A helical minibinder on the surface of profilin

The starting design was an 83-residue minibinder that laid two helices against profilin, a small actin-binding protein. All structures were generated by a model, and the effects on binding were predicted from them, not measured.

Profilin: MSWQTYVDTNLVGTGNVSKAAIIATGNGALWAKSGDFNLSEEEAGNIAKNISNPSSFQAAGAKVEKEKYIFLRAKEDDGPVVYMKKGESGMCIVKCTQCILVGLYNPPIQPGNCNNVVEKLGEYLRNSGY

Starting design: SKEEEEYEEKFQKAFSLLHKLVTILVKKARKASGIKLGKKEADEFDGDIVYNIMHNAYDVMELMNIKELDKLIAFVKKELAKQ

Modelled complex:
């Protein structure tokens, strides 16, 4: 299964993720993204740099599509997993071994449904060695 | 704009400081209550509570202007210094 298929089917295609990307650990190089997700190289790189120390998001937040998201929580033992909020929207970031999943939600998607979808794929990819 | 950037910076600063204070207070309240949990279960217990509190705090803070955010920053810094 291609990286684009994971984004299109297992993330966006569930109906619980509005936009998604898979980026490389370390430098944030793009592996795949949903077609209208305007994640810049700088934004992806900053996520990749900070995800291994998720408390860094607490001080500075993260920008995605030039919009600032604010830190809500990290689950350190789960990869880590980071939840962030922007108004009624938000994002879930899951670090795997070789890649990082970024999923955005907008209304009417419930935050927990997006988080569950992104975390489920993250667990699968991590267990597969990615 | 310059005004939007100033608001966003103050909002982020206030939120980050409040998040730190709430995390400390939730942990203290759990310990005072006598609930006995292992380290992982305690971190998850506290994390769930903090997450829910901060989700709601975000919505309230969106109603604040810059002056109110400045007062919140000052208050939270004072309370953090007591910890």
């Amino acid at each position: 299964m291609s990286w684009q298929t994971y984004v299109d089917t297992n993330l966006v295609g569930t109906g619980n993720v509005s936009k998604a990307a898979i980026i490389a650990t370390g430098n944030g190089a793009l592996w795949a993204k949903s077609g209208d997700f305007n994640l810049s190289e700088e934004e992806a790189g900053n996520i990749a740099k900070n995800i291994s120390n998720p408390s860094s998001f607490q001080a500075a937040g993260a920008k995605v599509e030039k919009e600032k998201y604010i830190f809500l929580r990290a689950k350190e033992d789960d990869g880590p997993v980071v939840y962030m909020k922007k108004g009624e929207s938000g994002m879930c970031i899951v670090k795997c071994t070789q890649c990082i999943l970024v999923g955005l939600y907008n209304p009417p998607i419930q935050p927990g449904n997006c988080n569950n979808v992104v975390e489920k794929l993250g667990e699968y990819l991590r267990n597969s060695g990615y | 704009s310059k005004e939007e950037e100033e608001y966003e910076e103050k909002f982020q600063k206030a939120f980050s400081l409040l998040h730190k204070l709430v995390t400390i207070l939730v942990k203290k309240a759990r310990k005072a209550s006598g609930i006995k949990l292992g380290k992982k279960e305690a971190d998850e217990f506290d994390g769930d509570i903090v997450y829910n509190i901060m989700h709601n705090a975000y919505d309230v803070m969106e109603l604040m202007n810059i002056k109110e955010l400045d007062k919140l920053i000052a208050f939270v810094k004072k309370e953090l210094a007591k910890q």

The binder's first helix brought Phe11, Phe15 and His19 against profilin's strand from Ile70 to Leu72, while its Gln12 and Ser16 hydrogen-bonded to the backbone of a nearby target helix. On the binder's second helix, Tyr51, His55 and Tyr58 lay across the target's strands, flanked by salt bridges from Asp48 and Asp59 to profilin's Arg73 and Lys85. Each mutant was built on the working design, the best so far, and compared with it.

The first mutant was F11L/Y58L. Phe11 had rested on profilin's Ile70, and Tyr58 had covered its Ile70 and Lys85 through Gly87, hydrogen-bonding to the Gly87 backbone. Our model suggested that the pair severely hindered recognition, and no reliable pose emerged. Leucine is shorter than either ring and lacks a hydroxyl, though neither swap could be blamed alone.

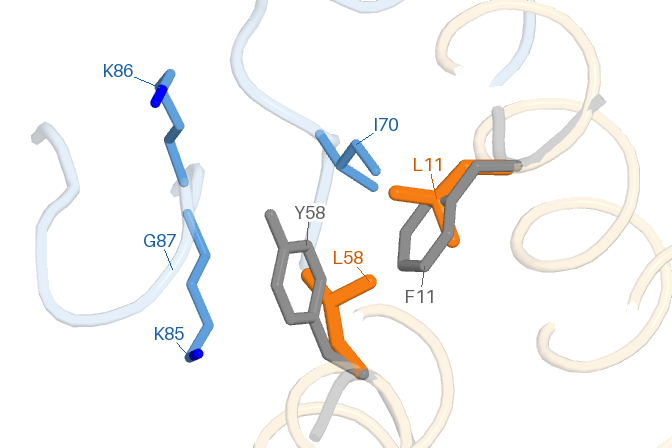
F11L/Y58L near profilin's Ile70 and Lys85 through Gly87, with old side chains gray, new ones orange and target residues blue. Throughout, dashed lines are the polar contacts of just the one model drawn; the text goes by what most predictions agree on, which may be fewer bonds.

D48N/Y51F altered the aspartate paired with profilin's Arg73 and the tyrosine lying on its Leu72, Arg73 and Tyr83. Predicted binding fell steeply. The complex could not be modelled with confidence. Both swaps nearly preserve shape, which suggested that the charge, the hydroxyl or both mattered.

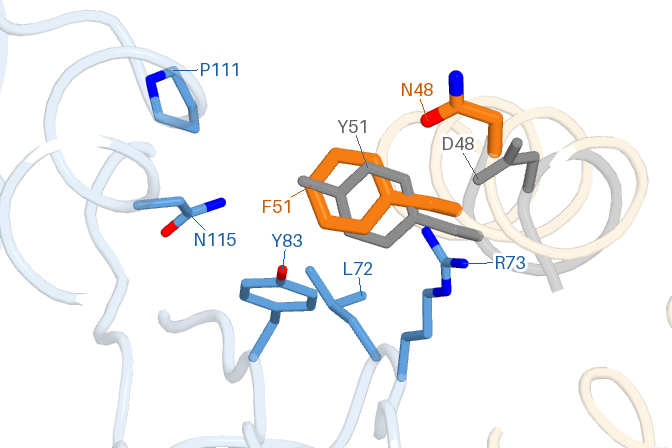
D48N/Y51F beside profilin's Leu72, Arg73 and Tyr83.

G47N/D48W replaced a glycine that grazed profilin's Arg73, along with the aspartate that bridged to it. The computed effect was strongly unfavorable, with no dependable placement of the binder. Losing the charge pair, or crowding the arginine with larger side chains, could account for it.

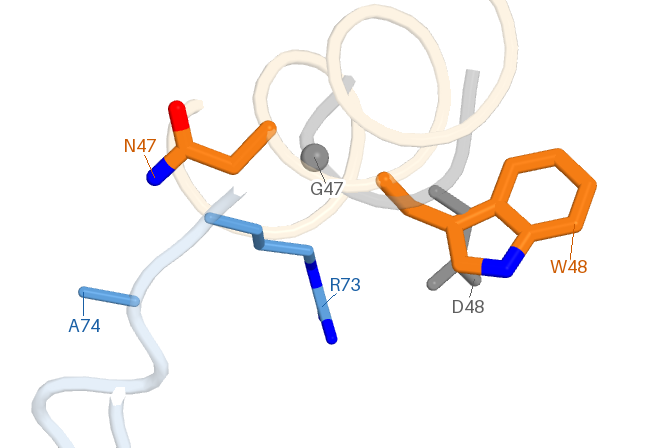
G47N/D48W beside profilin's Arg73 and Ala74.

D43E lengthened an acid on the second helix that had no lasting contact with profilin. Our model suggested that recognition was essentially unaffected, and the swap was not kept. The glutamate found no steady partner either, so its extra reach apparently offered nothing.

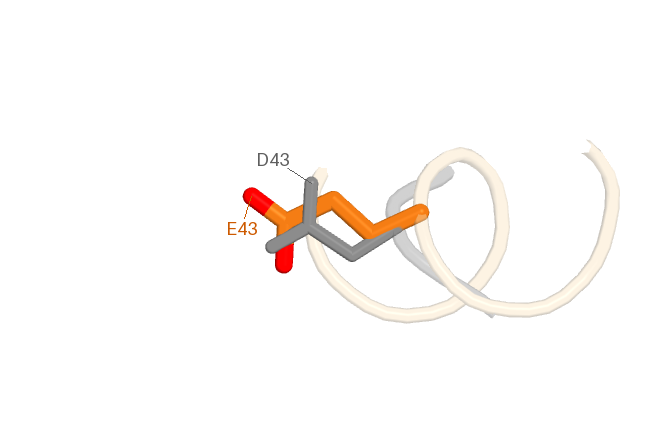
D43E, with no target residue close enough to be drawn.

F11M exchanged the ring resting on profilin's Ile70 for a flexible chain. Predicted binding went down. Methionine only brushed Ile70, probably covering it less well than a flat ring. Elsewhere the binder's Ser16 gained a hydrogen bond to the target's Gln58, but its Glu8 came near the like-charged target Glu67.

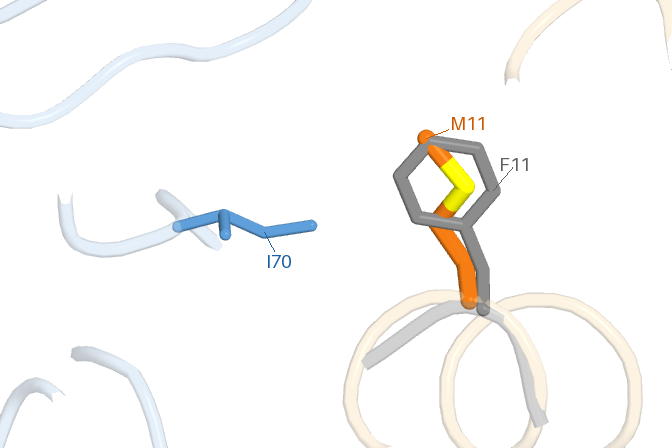
F11M beside profilin's Ile70.

F15R changed the other first-helix phenylalanine on profilin's Ile70. The swap was computed to be highly unfavorable and left the pose uncertain. A long, positively charged side chain was presumably ill suited to this nonpolar patch.

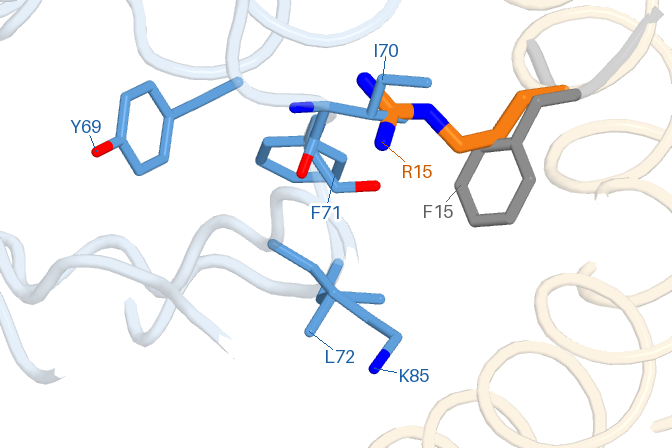
F15R laid onto the working design's pose, near profilin's Tyr69 through Leu72 and Lys85.

F11M/Y51W involved one ring on profilin's Ile70 and another on its Leu72, Arg73 and Tyr83. Our model suggested that the pair greatly impaired recognition, and it offered no trustworthy complex. Since F11M alone had cost less, the tryptophan probably added to the damage, perhaps through its bulk.

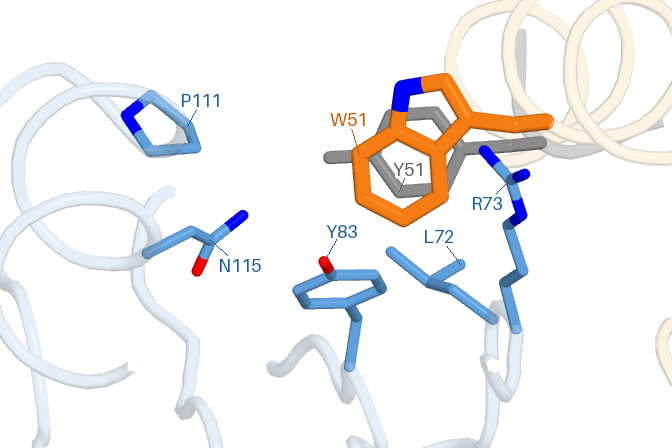
Y51W beside profilin's Leu72, Arg73 and Tyr83.

M54P replaced a second-helix methionine that made only glancing contact with profilin's Leu72. Predicted binding dropped sharply, and no convincing pose remained. Proline cannot donate a backbone hydrogen bond, so it probably distorted the helix carrying the binder's Tyr51 and Tyr58.

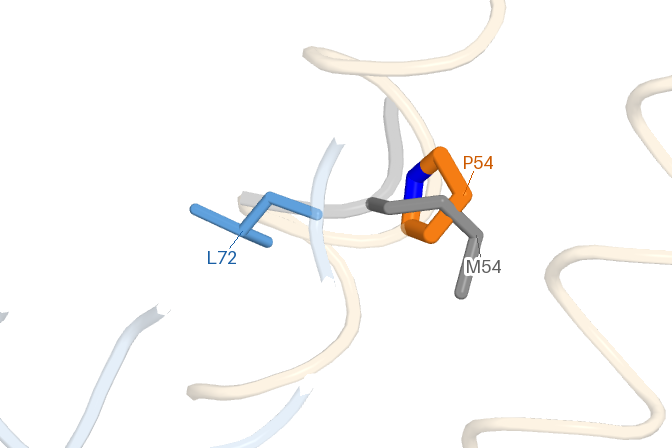
M54P laid onto the working design's pose, near profilin's Leu72.

Q12W/Y58Q changed both helices. Gln12 had hydrogen-bonded to the backbone of profilin's Ala59 and leaned on its Ala60, while Tyr58 had spanned the target's Ile70 and Lys85 through Gly87. The modelled effect was very unfavorable, without a credible binding arrangement. Either a bulky ring in place of the amide or the loss of the broad tyrosine face might have been responsible.

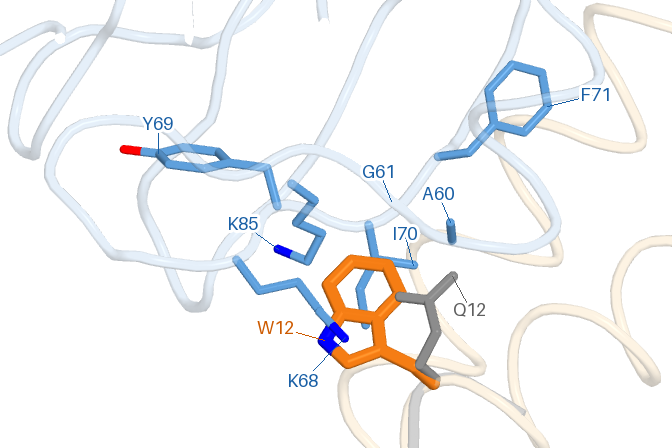
Q12W laid onto the working design's pose, near profilin's Ala60, Gly61 and Lys68 through Phe71.

K20Q/H55S replaced a lysine at the fringe of profilin's Gln58 and a histidine packed on its Leu72 and Lys85. Our model suggested that the pair enhanced recognition, and it became the working design. Gln20 and Ser55 touched those same partners only lightly, while the binder's Ser16 gained a hydrogen bond to the target's Gln58. A smaller residue at 55 may have let the helices settle, but the two swaps were not tested separately.

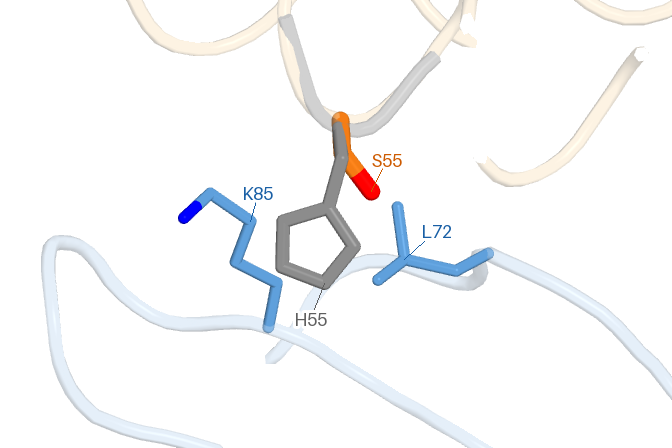
H55S beside profilin's Leu72 and Lys85.

H19N removed a ring that packed on profilin's Phe71 and hydrogen-bonded to its Leu72 backbone. Predicted binding declined steeply. Asparagine bonded to the backbone of both residues but lost the packing. The binder's Gln12 now lay against the target's Lys68, its Ser16 lost its bonds to the target's Gln58, its Asp59 parted from Lys85, and its Asp43 approached profilin's like-charged Asp77. The ring seemed to help seat the whole binder.

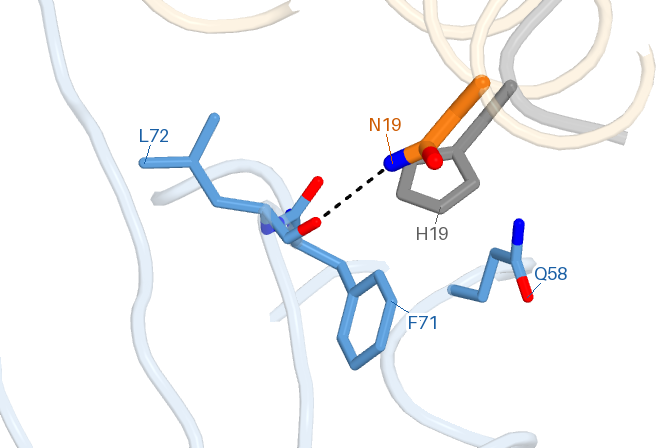
H19N beside profilin's Gln58, Phe71 and Leu72.

F15Y/E44Q changed a phenylalanine now lying on profilin's Ile70 and Leu72, and a glutamate whose backbone hydrogen-bonded to its Arg73. The computed effect was heavily unfavorable. Tyr15 packed on the target's Ile70 and Phe71 and bonded to the Phe71 backbone, while Gln44 scarcely reached Arg73. The new bond evidently did not compensate, and either the longer ring or the missing charge may have caused the decline.

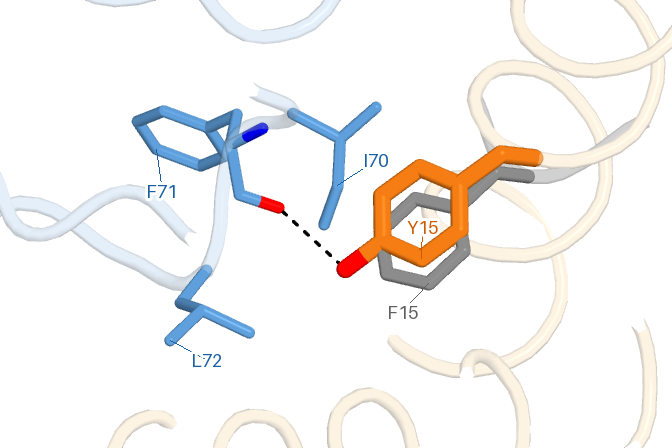
F15Y beside profilin's Ile70, Phe71 and Leu72.

E9D/E44D shortened two acids. Glu9 had no regular partner, and Glu44 held the backbone bond to profilin's Arg73. Our model suggested improved recognition, and both swaps joined the working design. Asp9 lightly touched the target's Lys68, and Asp44 kept the backbone bond. Both acids lay near positive charges, but such small contact changes did not clearly explain the gain.

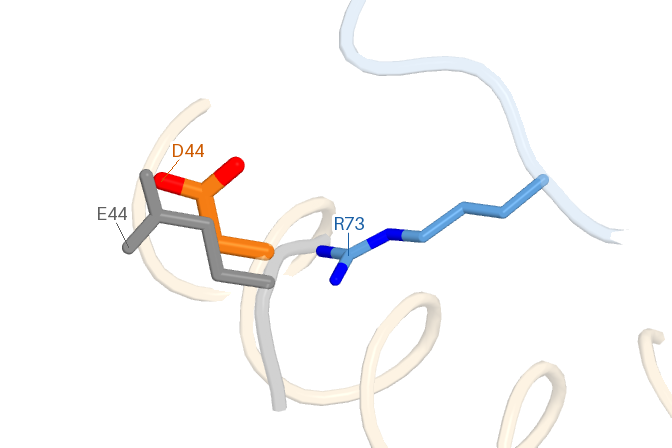
E44D beside profilin's Arg73.

Q20L/D59V replaced the glutamine skimming profilin's Gln58 and the aspartate that paired with its Lys85, close to its like-charged Glu88. Predicted binding went down by a wide margin. Leu20 packed on the target's Gln58, but the binder's Ser16 lost a hydrogen bond to that residue, and Val59 had no steady contact. The lost polar links probably outweighed the added packing and any relief from repulsion.

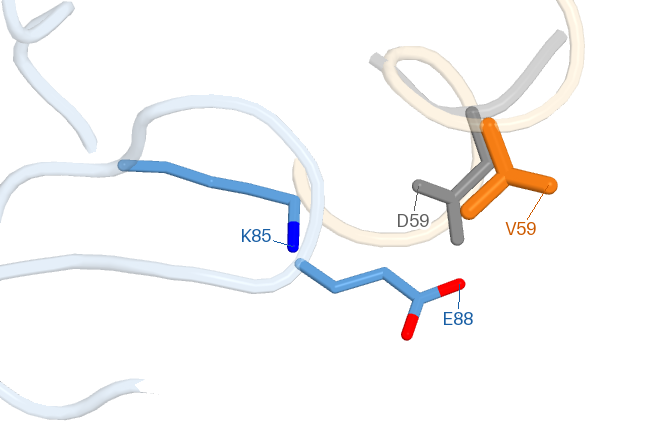
D59V near profilin's Lys85 and Glu88.

F15H put a smaller, more polar ring where phenylalanine lay on profilin's Ile70 and Leu72. The computed effect was favorable, and the swap entered the working design. His15 packed on Ile70 alone, while the binder's Gln12 gained a hydrogen bond to the target's Gly61 backbone and its Ser55 settled on Leu72. A compact ring may have allowed closer seating, consistent with the poor showing of the mutants carrying the longer arginine or tyrosine here.

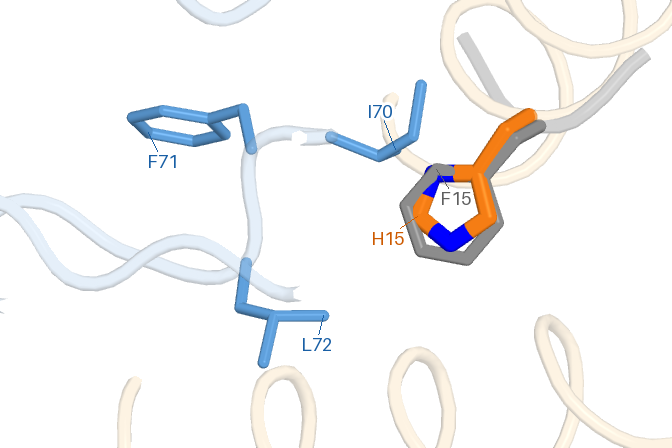
F15H beside profilin's Ile70, Phe71 and Leu72.

Q12E/Y58M changed the glutamine now bonded to the backbone of profilin's Gln58, Ala59 and Gly61, and the tyrosine covering its Ile70 and Lys85 through Gly87. Our model suggested that recognition suffered greatly, and it found no secure pose. Glutamate cannot donate hydrogen bonds to backbone carbonyls, and methionine lacks both ring and hydroxyl, so either could have contributed.

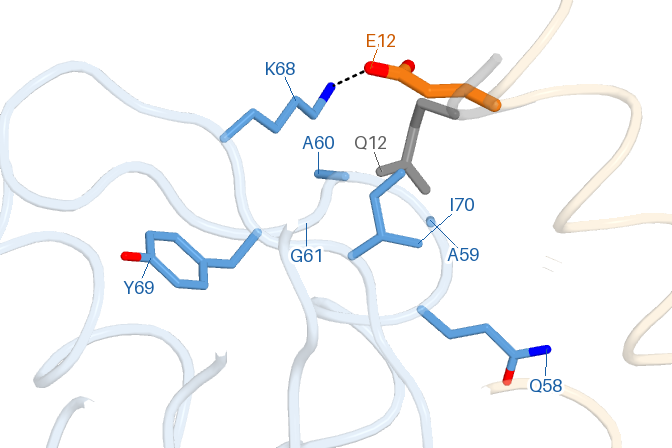
Q12E near profilin's Gln58 through Gly61 and Lys68 through Ile70.

The best design overall carried E9D/F15H/K20Q/E44D/H55S. It was predicted to bind far better than the starting design, with a confidently modelled interface in which its Asp44 also formed a salt bridge with profilin's Arg73.

Final design: SKEEEEYEDKFQKAHSLLHQLVTILVKKARKASGIKLGKKEADDFDGDIVYNIMSNAYDVMELMNIKELDKLIAFVKKELAKQ

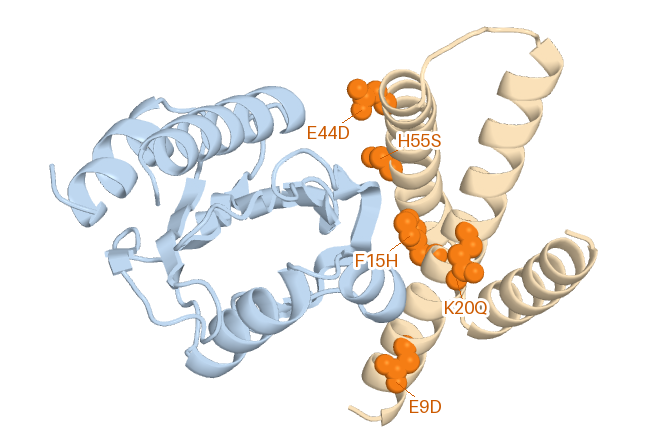
The final complex, with profilin pale blue, the binder pale orange and side chains that differ from the start as orange spheres.

The predictions favored a binder that covered profilin's strand from Ile70 to Leu72 with rings of suitable size: Phe11 and a compact His15 on Ile70, and His19 on Phe71 and Leu72, combining packing with a backbone hydrogen bond. The binder's Tyr51 and Tyr58 extended that cover, while its Gln12 and Ser16 supplied hydrogen bonds around the target's Gln58 through Gly61. Acids at binder positions 44 and 48 suited profilin's Arg73, and one at 59 suited its Lys85. A small serine at 55 and a glutamine at 20 did well together. The evidence for positions 12, 20, 44, 48, 51, 55, 58 and 59 came only from paired swaps.

The predictions counted against giving up the rings at binder positions 11 and 19, placing arginine at 15, or putting proline within the second helix. Mutants that replaced either tyrosine or Gln12, or neutralized an acid facing the target's Arg73 or Lys85, all fared poorly in the model.